# Substitutions in a minibinder against SsgB

The target was SsgB, a sporulation-specific cell division protein. The site was a largely β-strand surface carrying two tryptophans, several prolines and other nonpolar residues, and a few charged side chains.

Target sequence: MSVIRPTTVEVETSLRLVAPDATALPVRASLRYDPADPYAVHVLFHAESAGGEAVSWSFARELLVTGLDEPAGIGDVRVWPWATPRGDFVALALSSPDGNALFEVPRSVLVRFLRRTYVVVARGREAEHLDVDTAVNRLLAGR

Starting binder sequence: MTKEELQEELYKIHVKFQMDKFDIMQVLRKRAKETGSEADKKLYEEVDKLFWILTNEMRESIFEIIENYED

Modelled complex:
């Protein structure tokens, strides 16, 4: 007897890191969704230097969904729709003790990513995929 | 001016606003961390709420300007 496991969703993309003069630099990133952590999405920023680890940010899937159409934010992560001369984007602002970063993500990329995540775990069905034993073990380990 | 040129200028204004907001918020964040006081943490949170309101109002105003523009 085998267990069917839902597949992780990963979309590789190029984000626009916006500078104060409104120019932008491309930054390689991966959007990732793991059904075992069904409420969260991850953005992994890939280092260009060899040997560097990707920097990871995690936040609610619902935050991205809301941010497609209206401003949304919790703590250090803020998301809002952003029409630009180059098309419809979503702004992603990340705050840390060392500073702030403003990224632009094409709205279509987020829509495509989110649609794939909903195929794997439907909106409102997240609790059916939550691994309670793993989550409890992580809490007991101090995480 | 063309609609595209207007959009670029409004985009630059919006970026400048966000960058100035970030600078202000970083000052308040560092103060709250340095003092550890609940008053400074609350100030950070209240100013953040106000900037969020302003960001939304600016976004809506920019959208309306673009929507009504004929080049």

Nothing here was measured; all structures and outcomes were computed. The 71-residue binder met the site with two helices, and all substitutions lay in the binder. Each trial was compared with the baseline, the best design up to that point.

## Trial 1. K30W/D48E

Binder K30, in helix 1, grazed target P97, while D48, in helix 2, formed a salt bridge with target R78. Predicted binding after K30W/D48E was worse than that of the baseline. E48 kept the bridge and W30 found no stable partner. Binder Y11 and V15 lost some packing, but neither substitution could be singled out as the cause.

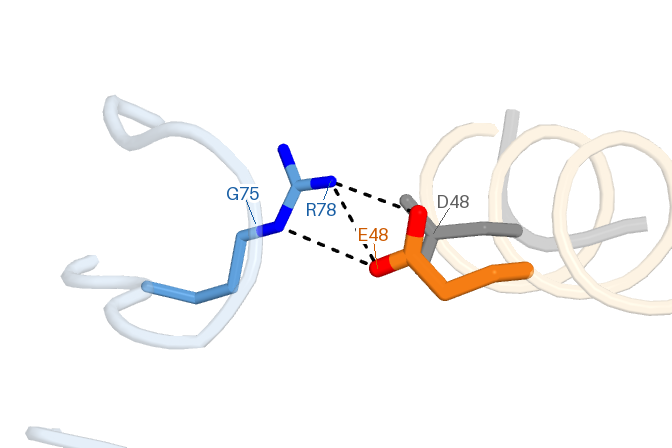
D48E near target G75 and R78, with the old side chain gray, the new one orange and target residues blue. Only one of the repeated predictions is pictured each time, with dashes for its possible hydrogen bonds; some don't hold up in repeat predictions, and the text doesn't count them.

## Trial 2. Q7H

Binder Q7, in helix 1, rested against target P85. Compared with the baseline, Q7H was predicted to bind more strongly, and it was carried forward. The histidine packed against target A83, T84 and P85 and hydrogen-bonded to the A83 backbone. Its flat, polar ring probably suited this strand-to-loop junction.

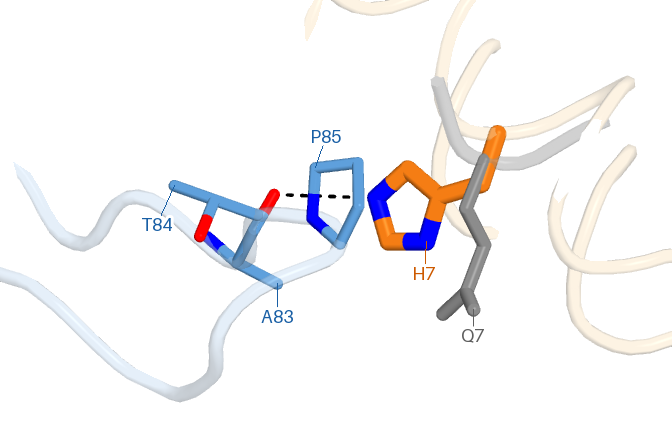
Q7H near target A83, T84 and P85.

## Trial 3. E8K

Binder E8, in helix 1, touched target P85 and formed a salt bridge with R86. When it became lysine, predicted affinity fell sharply. K8 still touched P85, but the bridge was gone, and a positive charge beside the arginine was probably repulsive.

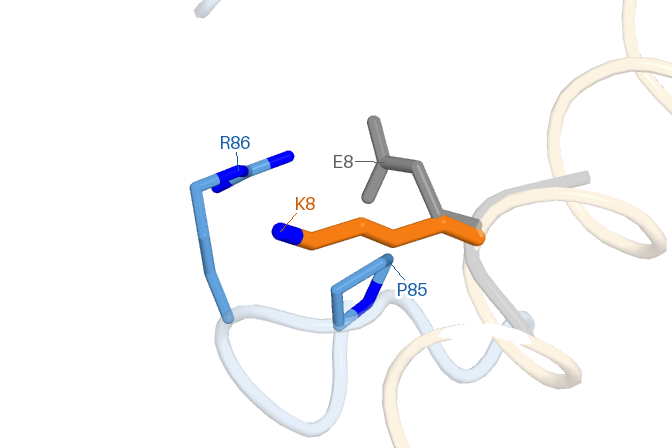
E8K near target P85 and R86.

## Trial 4. M19H/V27K

In helix 1, binder M19 lay against target V18, A19, P20 and L102, whereas V27 had no lasting contact. The pair M19H/V27K helped predicted binding and joined the baseline. H19 hydrogen-bonded to the target V18 backbone while still packing against A19, P20 and L102, and binder Y11 gained a hydrogen bond to target R86. K27 stayed off the interface, making histidine the likelier contributor, although the two were not separated.

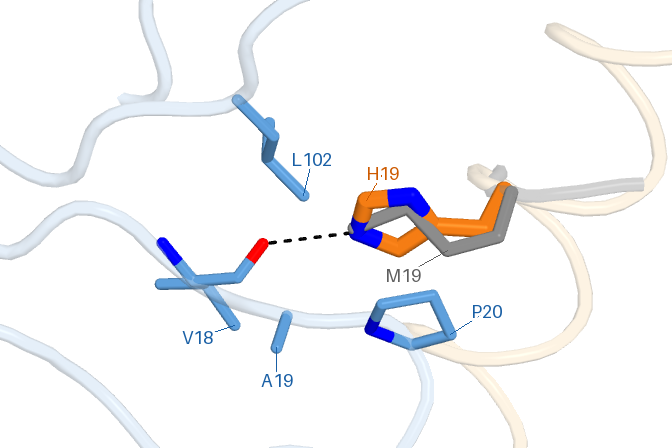
M19H near target V18, A19, P20 and L102.

## Trial 5. R31K

Binder R31, in helix 1, made no persistent contact with the target. Giving the binder R31K produced essentially no change in predicted binding, and the baseline stood. Lysine likewise found no partner and preserved the charge, which probably explained the tolerance.

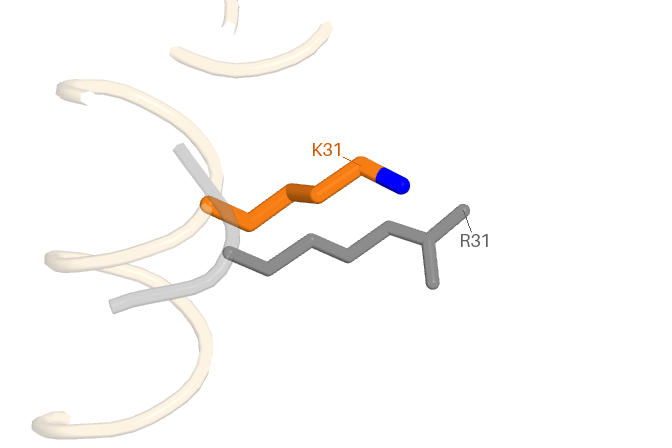
R31K, with no target residue close enough to be drawn.

## Trial 6. Y11Q/H19I

Binder Y11, in helix 1, packed against target A22, W82 and T84 through R86, and hydrogen-bonded to R86 and E104. Binder H19 bonded to the target V18 backbone. Relative to the baseline, Y11Q/H19I greatly lowered predicted affinity. No reliable bound arrangement emerged. Removing two well-connected rings together was probably too costly, though their shares were unknown.

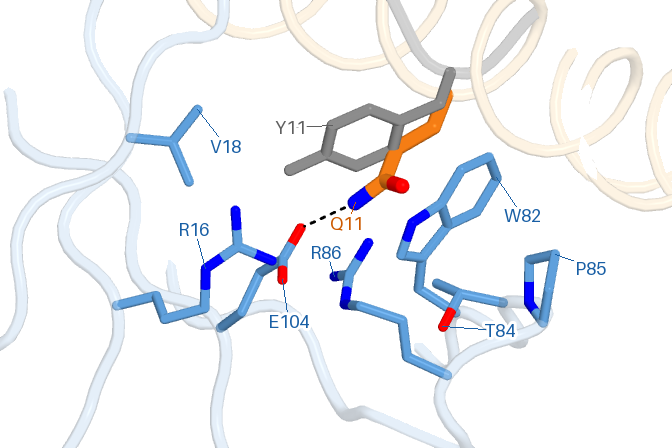
Y11Q near target residues including W82, R86 and E104.

## Trial 7. E8I/R29N

Binder E8 paired with target R86, and R29, further along helix 1, formed a salt bridge with target D76 and touched S96. Modelled binding after E8I/R29N was worse than the baseline's. I8 retained the P85 contact, but the short, neutral N29 made no stable contact. Both bridges vanished, and either substitution could have been responsible.

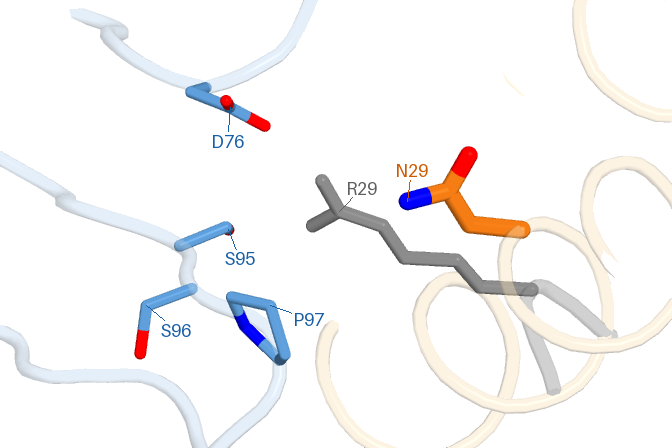
R29N near target D76, S95, S96 and P97.

## Trial 8. V15D

Binder V15, in helix 1, nestled among target V18, P20, A22 and W82. Against the baseline, V15D was predicted to be far weaker. The complex could not be modelled with confidence, probably because burying a carboxylate in this nonpolar patch would strip away its water without compensation.

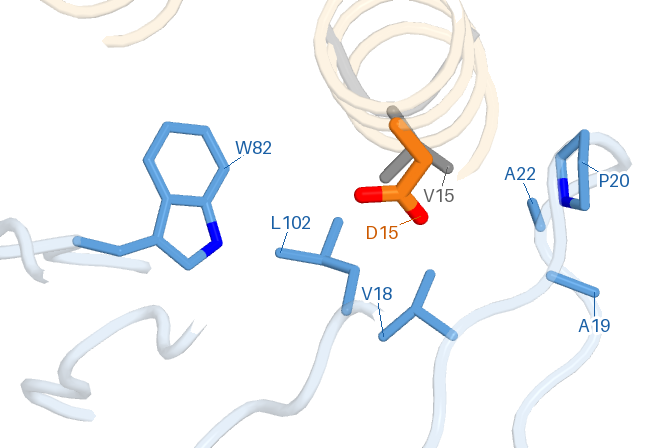
V15D near target V18, P20, A22, W82 and L102.

## Trial 9. Q26N

Binder Q26, in helix 1, touched target G99 and hydrogen-bonded to N100 and the S96 backbone. With the change to asparagine, computed affinity fell. N26 kept only the bond to N100, and binder R29 lost its contact with S96. The shortened amide may have fitted this turn of the target less well.

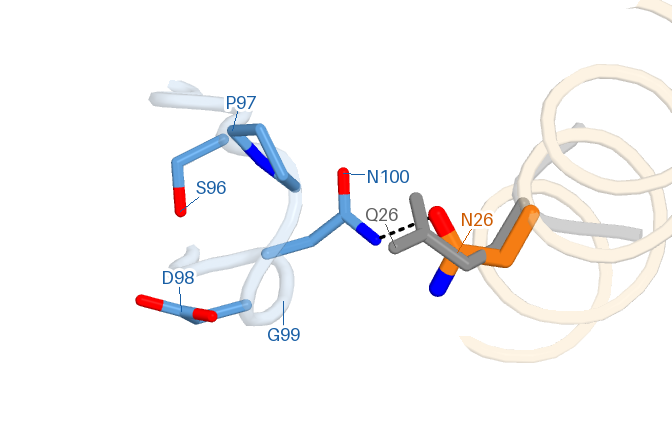
Q26N near target S96 through N100.

## Trial 10. H19V

Binder H19 bonded to the target V18 backbone and packed against A19, P20 and L102. H19V severely hurt predicted binding. Valine touched only P20, and binder H7 lost its bond to target A83. The small, branched side chain was probably unable to span the patch.

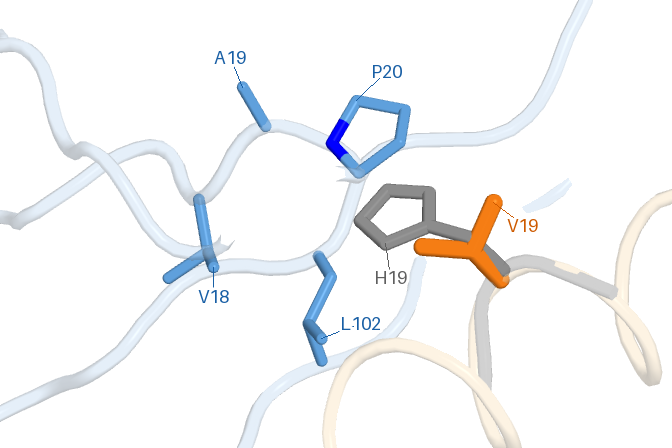
H19V near target V18, A19, P20 and L102.

## Trial 11. H14Q

Binder H14, in helix 1, leaned on target W82. Adopting H14Q left predicted binding about the same, and it was not retained. Glutamine also packed against W82, suggesting that this contact did not require histidine. The bond from binder H7 to target A83 and the bridge from binder E8 to target R86 disappeared without evident cost.

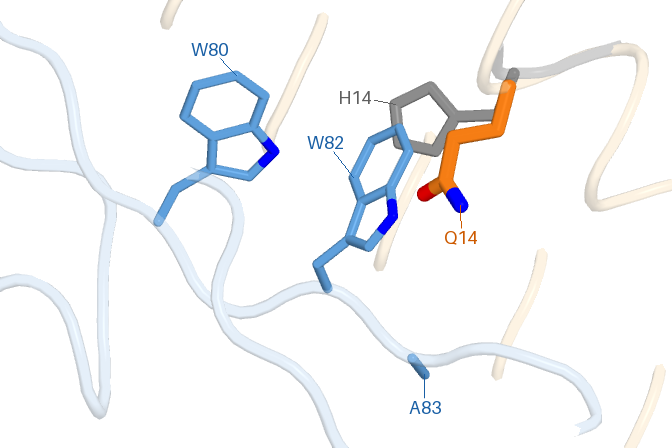
H14Q near target W80, W82 and A83.

## Trial 12. E8Y

Binder E8 contacted target P85 and paired with R86. E8Y kept predicted affinity near the baseline, which remained in place. Tyrosine packed against P85 without a salt bridge, while small contacts shifted elsewhere. The bridge thus appeared dispensable, and the penalty for E8K more likely reflected the added positive charge.

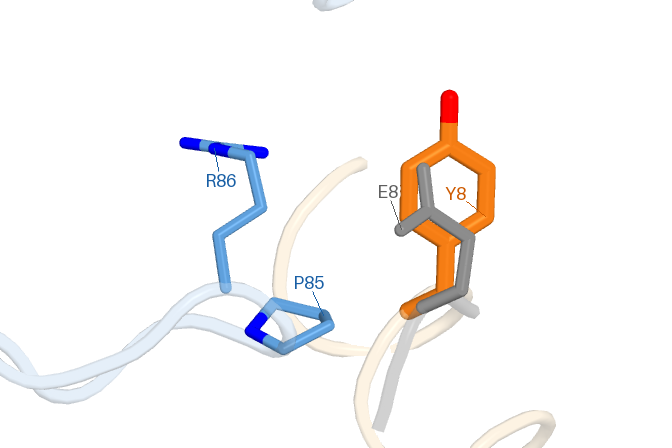
E8Y near target P85 and R86.

## Trial 13. Q18L/Q26S

Binder Q18, in helix 1, lay against target W80 and W82, while Q26 bonded to target N100 and the S96 backbone. Predicted binding after Q18L/Q26S was on par with the baseline, and the pair was set aside. L18 kept both tryptophan contacts, and S26 bonded only to N100, as N26 had. Leucine may have offset a loss, or serine may have been better tolerated than asparagine; the contacts did not decide.

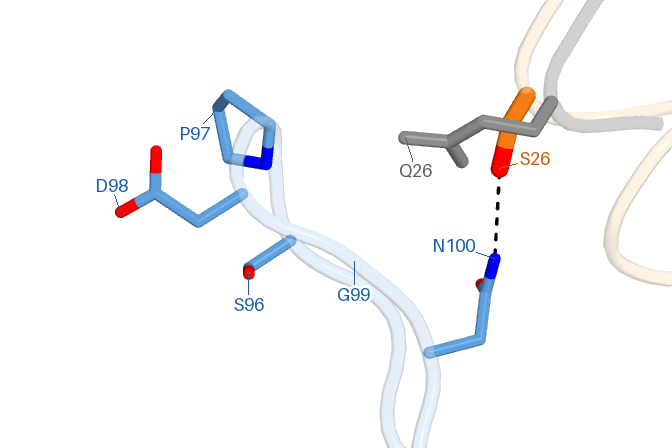
Q26S near target S96 through N100.

## Trial 14. H19F

Binder H19 combined packing with its bond to the target V18 backbone. H19F and the baseline were predicted to be roughly equivalent, so histidine stayed. Phenylalanine lacked the bond but covered target V18, A19, P20 and L102, suggesting that broad packing could stand in for it.

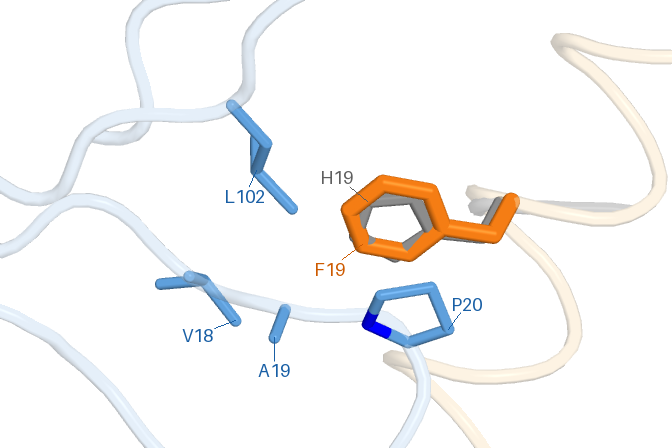
H19F near target V18, A19, P20 and L102.

## Trial 15. E8S/H19S

Binder E8 engaged target P85 and R86, and H19 covered target A19, P20 and L102. When both became serine, predicted affinity dropped steeply. S8 scarcely reached P85, and S19 touched only P20. The resemblance to H19V suggested that lost bulk at binder position 19 mattered, although E8S may also have contributed.

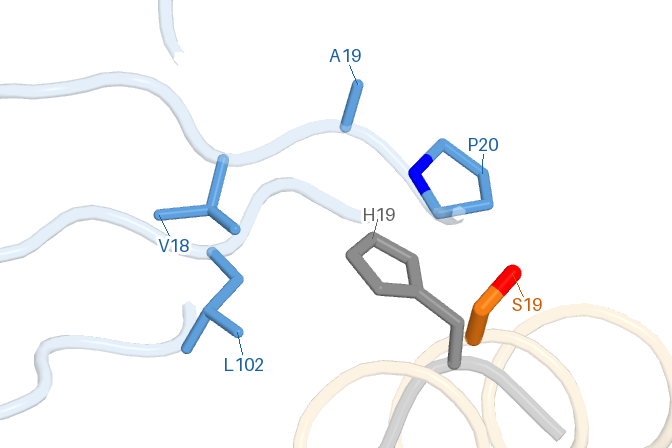
H19S near target V18, A19, P20 and L102.

## Trial 16. H14F

Binder H14 packed against target W82 alone. H14F helped predicted binding and was carried forward. Phenylalanine reached both target W80 and W82, and binder Y11 and V15 gained contacts with target F89 and L102, respectively, although H7 and Y11 lost some packing. A nonpolar ring probably suited the tryptophans better than histidine or glutamine had.

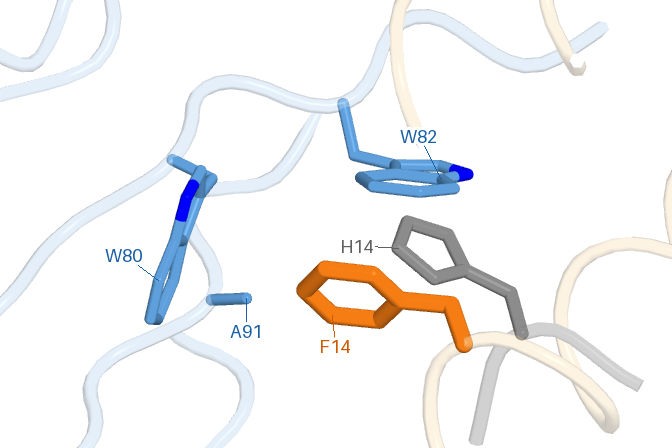
H14F near target W80, W82 and A91.

## The best design and the target's preferences

The best design carried Q7H/H14F/M19H/V27K. It was predicted to bind far better than the starting design, with a confidently modelled interface.

Final binder sequence: MTKEELHEELYKIFVKFQHDKFDIMQKLRKRAKETGSEADKKLYEEVDKLFWILTNEMRESIFEIIENYED

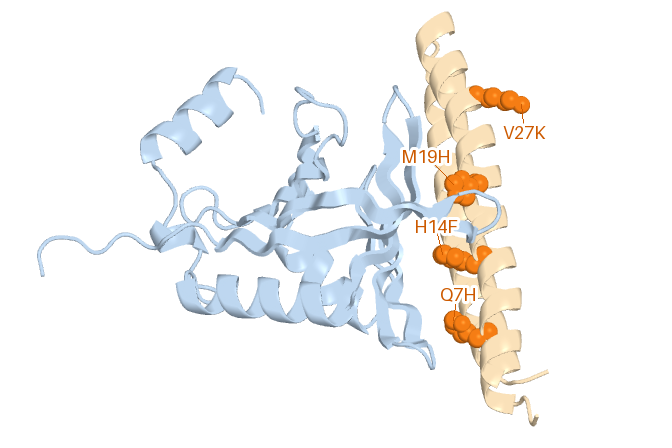
The final complex, with the target pale blue, the binder pale orange and side chains that differ from the start as orange spheres.

The predictions favored a nonpolar center on binder helix 1: phenylalanine at position 14 against target W80 and W82, valine at 15, and a ring, histidine or phenylalanine, at 19 beside target P20. Histidine was favored at binder position 7, where it reached the target A83 backbone, and glutamine over asparagine at 26.

Binder Y11, bonded to target E104, and R29, paired with target D76, appeared worth keeping, although each was changed only alongside another residue. Binder F22 near target L102, W52 and R59 on target W80, and the bridge from binder D48 to target R78 also supported the modelled interface, but their importance was not isolated.

The predictions disfavored aspartate at binder position 15, small side chains at 19, and a positive charge at 8, next to target R86.